# Side-chain swaps in a minibinder against Mfa1 and Mfa2

The target is a Rikenellaceae sequence annotated as fimbrillin-A associated anchor proteins Mfa1 and Mfa2.

Target sequence: MSAGVSTLDDLKVVLDNGTSHDTGDPLFHHYGHFHVQRGDPVVIPVLLDKCYYRIDLTVSGAEAAEDFTVTFQGASSGIDYAGETLAESVLYRPPLKKTEEGIHTGTLCLPRFGDDSSVTMILASGARKLAEIPLSEYLRNGDVPIDLTAKDVIIPIEVHVRTAAVTVTVNEWAEGALQIPIVGH

Starting minibinder: DDEVDLELRILARDAEEVEVAVPAADDREVDVDIEPADDDAEWPVVRVTLPDGRLTLRLPRRR

Here is the predicted structure of the unmutated complex.
Amino acid sequence: MSAGVSTLDDLKVVLDNGTSHDTGDPLFHHYGHFHVQRGDPVVIPVLLDKCYYRIDLTVSGAEAAEDFTVTFQGASSGIDYAGETLAESVLYRPPLKKTEEGIHTGTLCLPRFGDDSSVTMILASGARKLAEIPLSEYLRNGDVPIDLTAKDVIIPIEVHVRTAAVTVTVNEWAEGALQIPIVGH
Amino acid sequence: DDEVDLELRILARDAEEVEVAVPAADDREVDVDIEPADDDAEWPVVRVTLPDGRLTLRLPRRR
């Protein structure tokens, strides 16, 4: 038996750097061992683990005429065959849907945060940056009720834009919400 | 009795569950068919390793 294994070591799923992407790929990974009896045909159902966080965004409190964007900076470009995130990062900018009331909503898959990664969420109105939210730092070091090590991670993020500040609420935890001054106020 | 240990590494797009079919796990050669439980899922990478260091690899088709 010869080593198709060594050629697989280079396999990965990666997004092109140098551009922004609407979302990461919804990748699932499994590593495990199965014991089967020789000569006994078997069908084994295998559950795969998500290699990403699903982020559900809501941006509100803006005047109806404003068009908000949210960009994620510092998140990994992809994942290797072992399920590990790559060190190279790309920009993620999910398309947002705007309601008649001016509420913007969107969703994306964001690769799990690597140990040394620093992922920033950037809120803008047109070309004007309003705030930078240190998302990975907040999620790792806060008392936010989200376990980033869980097999299925959904991160609801509510952004409320006020006159001089942005309130960022994660997983409906209003008591721990971030208050971030708007740039230039 | 006679058991074979399969080491599986699976990386798939949009597939929470797959079925691994092992039609013949005799001798040192194992053929493995892997298909997503959902017809719309894609498979970027699959690796199967036998316990004694032999490898039989079958990559899924691209959709």

All structures and binding outcomes here are computed predictions, not measurements.

## The binder's first strand and the loops

The first trial is p.Ala12Gly + p.Glu16Phe + p.Ala25Val, and its predicted binding outlook is negative. These swaps add flexibility to the binder's first strand and hydrophobic bulk to its loops. Neither design has a reliable pose, so contacts cannot explain the decline. The starting design remains the incumbent.

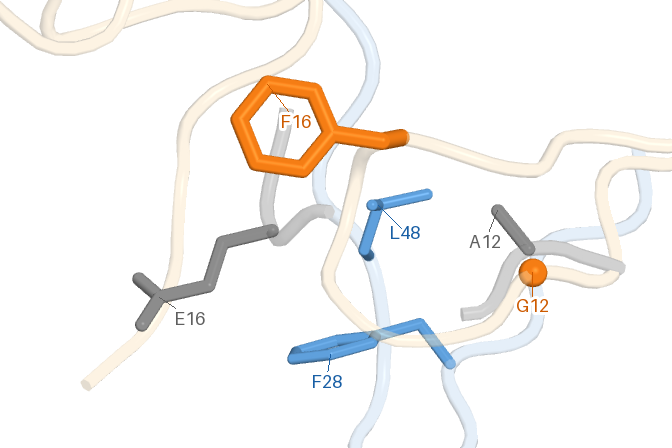
p.Ala12Gly + p.Glu16Phe near target Phe28 and Leu48, with old side chains gray, new ones orange and target residues blue. Each close-up shows one of several predicted models, with close polar atoms joined by dashes; the text counts only contacts that most of the models share.

Introducing p.Ile10Val is predicted to leave binding about the same. The first strand loses a methylene group, but with both designs still lacking a dependable pose, this says little about the position. The swap is not kept.

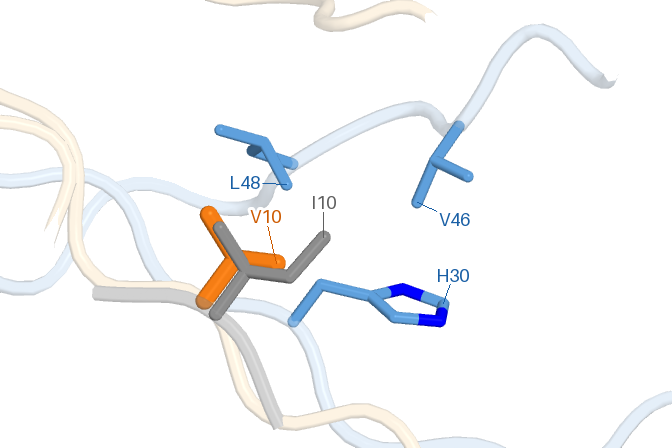
p.Ile10Val with target His30, Val46 and Leu48.

The mutant p.Glu7Asp + p.Leu8Val + p.Asp52Gly is classed as strongly affinity-enhancing in the model. A confident pose emerges. Binder Asp7 hydrogen-bonds to target Tyr31 and His33, while binder Val8 pairs its backbone with target Gly32 and packs against Phe34. In a binder loop, Gly52 makes a backbone hydrogen bond with target Gly39. The shorter first-strand side chains may let the strands lie close together, though this trial cannot apportion credit. All three swaps enter the incumbent.

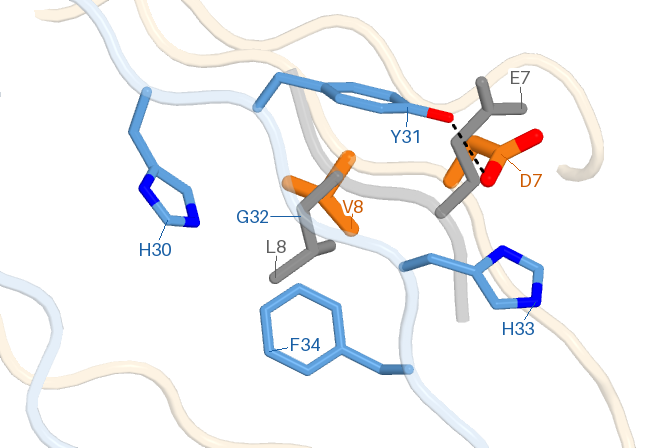
p.Glu7Asp + p.Leu8Val beside target His30 through Phe34.

For p.Arg9Glu, the predicted outlook is strongly negative. Binder Arg9 rests on target Tyr31 and Tyr81 and hydrogen-bonds to the latter's backbone. With the shorter, oppositely charged glutamate, the pose becomes uncertain, suggesting that this particular design depends on the arginine. The incumbent stands.

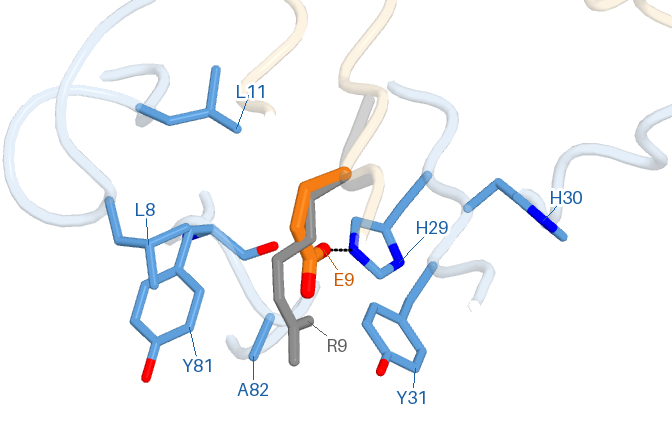
p.Arg9Glu with target His29, Tyr31, Tyr81 and Ala82.

Introducing p.Val8Leu is expected to lower binding sharply. Restoring the original leucine forfeits the confident pose, and with it the contacts to target Gly32 and Phe34. This isolates Val8 as a necessary part of the earlier gain, probably because compact, beta-branched valine both favors a strand and fits against the aromatic ring. Valine stays.

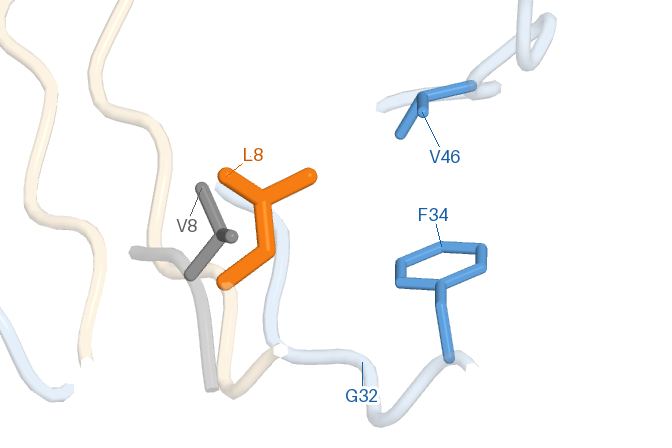
p.Val8Leu with target Gly32, Phe34 and Val46.

## The binder's tail and hydrophobic contacts

The model classes p.Pro36Glu + p.Trp43Tyr + p.Arg62Asp as strongly affinity-reducing. Among these binder loop residues, Pro36 has no lasting target contact, Trp43 covers target Phe28 and Leu48, and Arg62 forms a salt bridge with target Asp49. The variant has no reliable pose and is dropped. A smaller aromatic ring or charge repulsion at Asp49 could be responsible, but the effects are not separated.

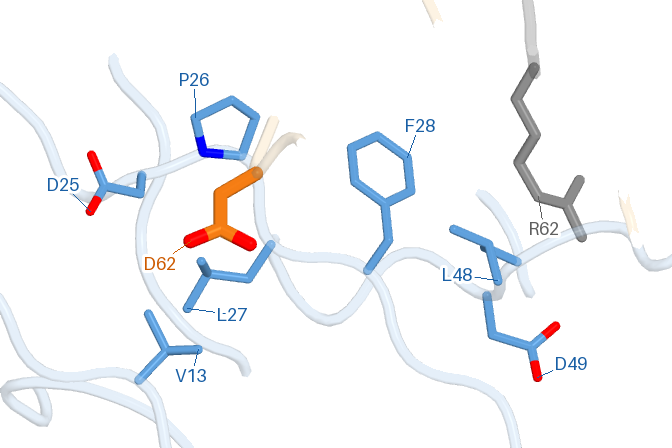
p.Arg62Asp, laid onto the earlier design's pose, with target Phe28, Leu48 and Asp49.

The computed outlook for p.Leu6Tyr + p.Ile34Arg + p.Leu57Val is strongly negative. Binder Tyr6 retains leucine's backbone pairing with target Phe34 and its packing on Val36, but binder Arg34 loses isoleucine's contacts with target Met1 and Ala3. In the binder's last strand, Val57 meets target Leu48 instead of Phe34 and Val46. The pose shifts, and binder Leu50 and Leu55 leave target Val36. Disrupted hydrophobic packing is a plausible cause, and the swaps are discarded.

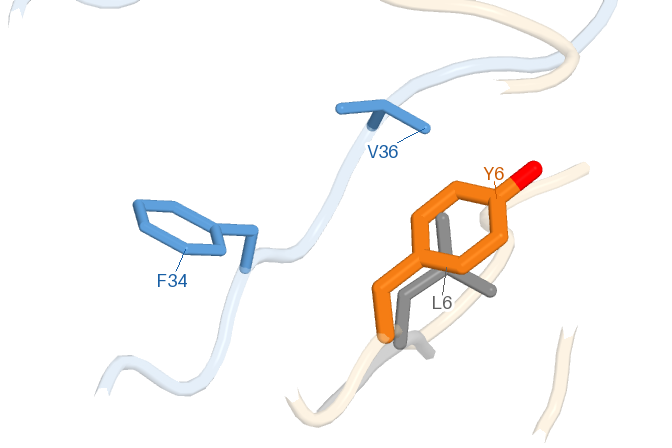
p.Leu6Tyr with target Phe34 and Val36.

Introducing p.Leu11Phe + p.Val32Ile + p.Arg58Lys is predicted to weaken binding greatly. Binder Leu11 nestles among target residues including Val13, His29 and Ile79, whereas binder Val32 only grazes target Val5. Binder Arg58 lies on target Val43 and pairs its backbone with Ile44 and Val46. No dependable pose survives. Crowding by phenylalanine is one possibility among these simultaneous changes, and none is kept.

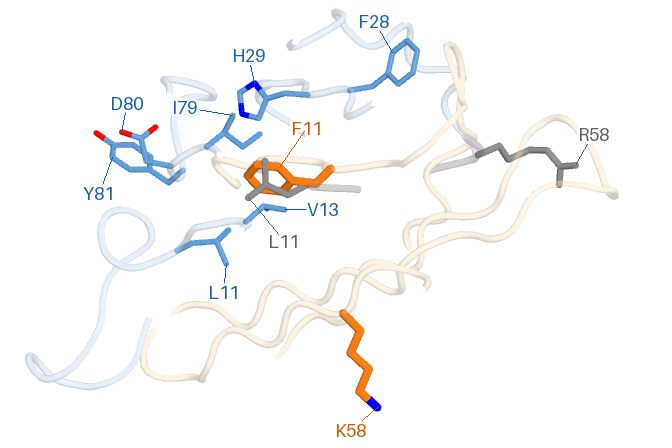
p.Leu11Phe + p.Arg58Lys with target Leu11, Val13, His29 and Ile79.

The mutant p.Ile10Ala falls in the strongly affinity-reducing class, as modelled. Binder Ile10 pairs with the backbone of target His30 and packs on Leu48. Alanine could make the same backbone bond, so the loss of a confident pose points to reduced hydrophobic bulk or strand preference. The earlier, neutral valine swap was made in a design with no settled pose to lose. Isoleucine remains.

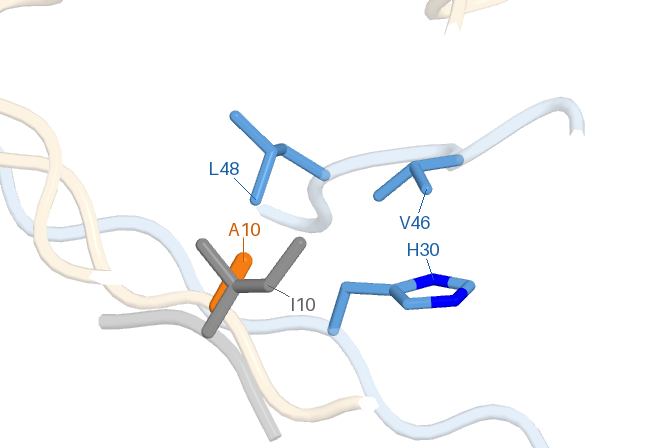
p.Ile10Ala with target His30, Val46 and Leu48.

## Along the first and last strands

For p.Arg9Glu + p.Glu19Ala + p.Arg54Gln, the predicted outlook is positive. Binder Glu9 keeps the packing on target Tyr31 and Tyr81, gives up arginine's hydrogen bond to Tyr81, and now hydrogen-bonds to His29 and touches Ala82. Binder Ala19, like the glutamate before it, brushes target Leu11, and binder Gln54 preserves backbone pairing with target Val42.

Since p.Arg9Glu alone fares badly, its effect evidently depends on its companions. Removing Glu19 from the second strand may relieve repulsion with Glu9, although the target contacts do not establish this. The variant becomes the incumbent.

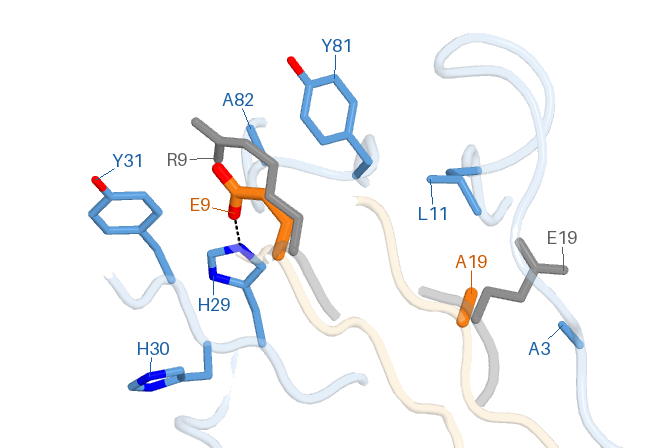
p.Arg9Glu + p.Glu19Ala with target Leu11, His29, Tyr31 and Tyr81.

Introducing p.Pro60Arg is expected to raise binding. Binder Pro60 simply rests on target Pro45, whereas Arg60 pairs its backbone with target Val46 and Leu48 and packs on Leu47. Further along, binder Arg61 reaches target Phe28, and binder Arg62 gains backbone pairing with Leu48. Proline lacks an amide hydrogen, so its removal probably lets the last strand continue pairing, which may matter more than the added charge. The swap joins the incumbent.

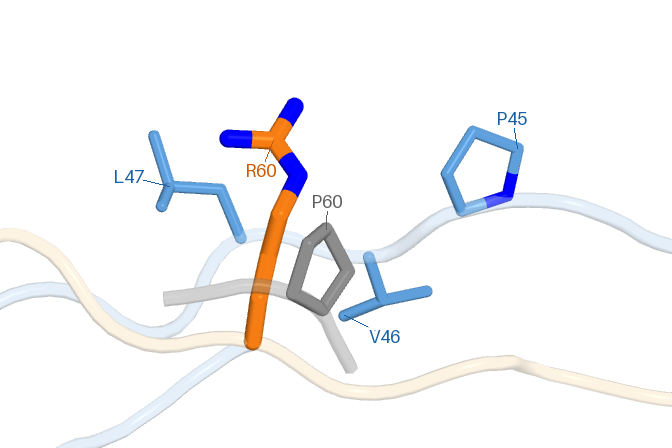
p.Pro60Arg with target Pro45, Val46 and Leu47.

The combination p.Arg13Gly + p.Gly53Val + p.Thr56Ile is classed as strongly affinity-reducing by prediction. Binder Arg13 forms a salt bridge with target Asp25 and packs on Leu27. In the last strand, Gly53 skims target Val36 and Gln37, while Thr56 lies on target Val43 and pairs with Ile44. The variant has no confident pose and is set aside. Losing the salt bridge could explain this, as could placing valine where glycine's flexibility is needed.

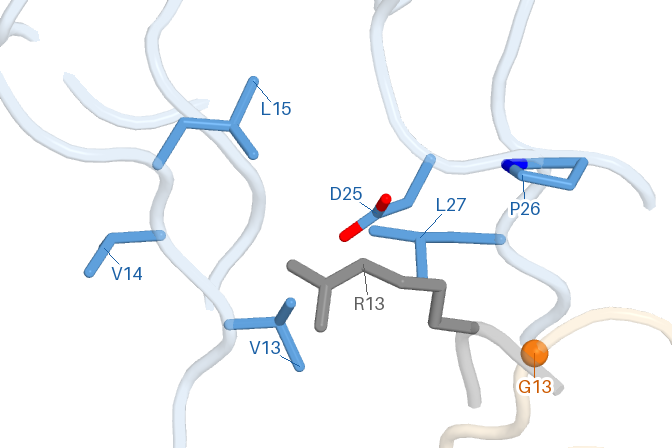
p.Arg13Gly with target Asp25, Pro26 and Leu27.

The modelled outlook for p.Val4Ala + p.Leu11Arg + p.Ala19Gln is strongly negative. Binder Val4 pairs with the backbone of target Val36, binder Leu11 packs on target Val13 and Ile79, and binder Ala19 touches target Leu11. The swaps weaken strand preference and bring polar groups to hydrophobic contacts, and either might explain why the pose becomes unreliable. The incumbent is unchanged.

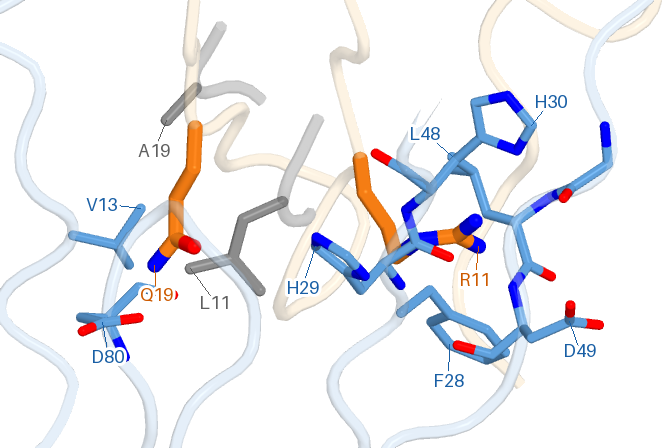
p.Leu11Arg + p.Ala19Gln, laid onto the earlier design's pose, with target Val13, Phe28, His29 and His30.

## The edges of the interface

Introducing p.Asp2Ser is predicted to leave binding essentially intact. Binder Asp2 packs on target Arg38 and pairs with its backbone, while serine merely grazes target Val36. These terminal contacts appear to contribute little, and the swap is not adopted.

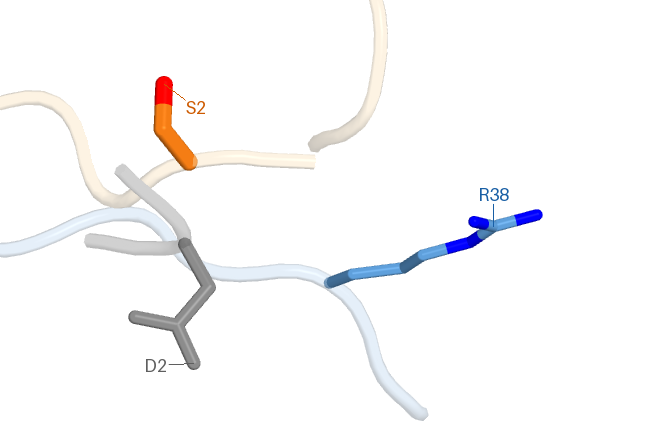
p.Asp2Ser with target Arg38.

The single mutant p.Arg13Gly has a computed classification of strongly affinity-reducing. Glycine offers neither the salt bridge to target Asp25 nor the packing on Leu27, and may also loosen the strand. The confident pose disappears, so this swap alone suffices for a decline like that of the earlier triple mutant. Arginine is retained.

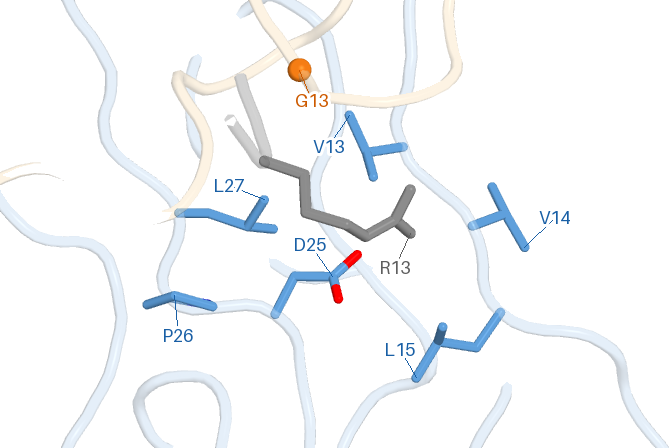
p.Arg13Gly alone, with target Val13, Asp25 and Leu27.

For p.Asp1Asn + p.Glu3Thr + p.Thr56Ile, the predicted outlook is neutral. Binder position 1 stays free of steady contact, and binder Thr3 adds target His35 to the existing packing on Gln37. Binder Ile56 keeps threonine's contacts while adding packing on target Pro41 and backbone pairing with Val42. Binder Asp2 also gains a salt bridge with target Arg38. The contacts do not explain why these additions bring no benefit, and the incumbent stands.

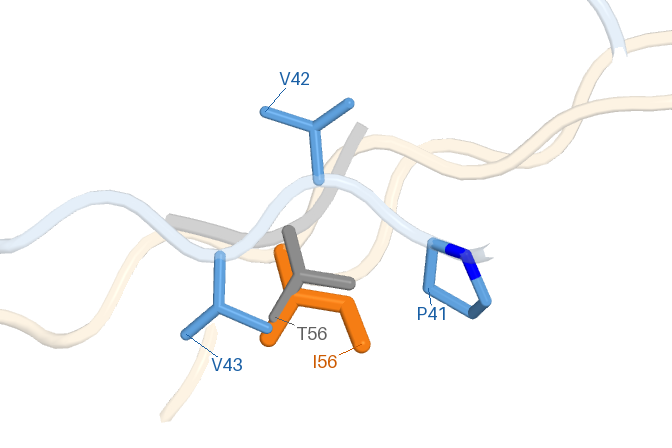
p.Thr56Ile with target Pro41, Val42 and Val43.

## What the interface asks of a binder

The best design carries p.Glu7Asp + p.Leu8Val + p.Arg9Glu + p.Glu19Ala + p.Asp52Gly + p.Arg54Gln + p.Pro60Arg. It has a confident modelled interface and is predicted to bind far better than the start.

Final minibinder: DDEVDLDVEILARDAEEVAVAVPAADDREVDVDIEPADDDAEWPVVRVTLPGGQLTLRLRRRR

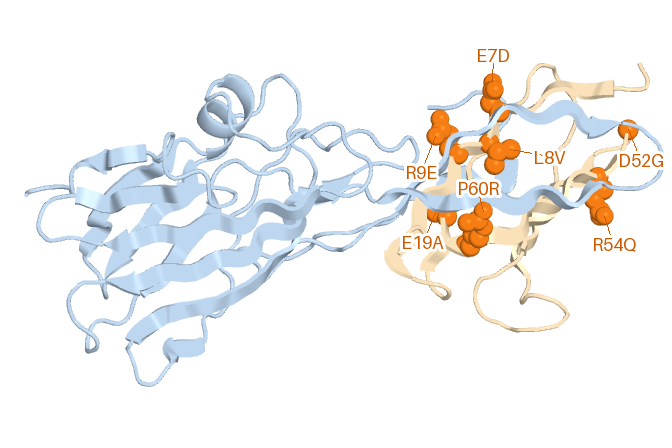
The whole final complex, with the target pale blue, the binder pale orange and side chains that differ from the start as orange spheres.

The predictions favor a binder that pairs with two target strands, its first strand following Phe28 to Val36 and its last following Ile44 to Leu48. The clearest side-chain preferences are a compact valine at binder position 8 against target Phe34, isoleucine's bulk at 10 against target Leu48, and arginine at 13 opposite target Asp25. At binder position 60, they favor a residue whose backbone can donate a hydrogen bond.

Combined swaps give weaker support for leucines at binder positions 6, 11 and 57 on hydrophobic target surfaces, Trp43 over target Leu48, Asp7 beside target Tyr31 and His33, and Arg62 opposite target Asp49. Binder Glu9 suits target His29, but is favored only in the company of Ala19 and Gln54. The binder's first three positions and position 56 appear more tolerant.

The predictions argue against leucine at binder position 8, alanine at 10, glycine at 13, proline at 60 and an unaccompanied charge reversal at 9. More tentatively, they discourage a bulkier or charged residue at 11 and an acidic one at 62.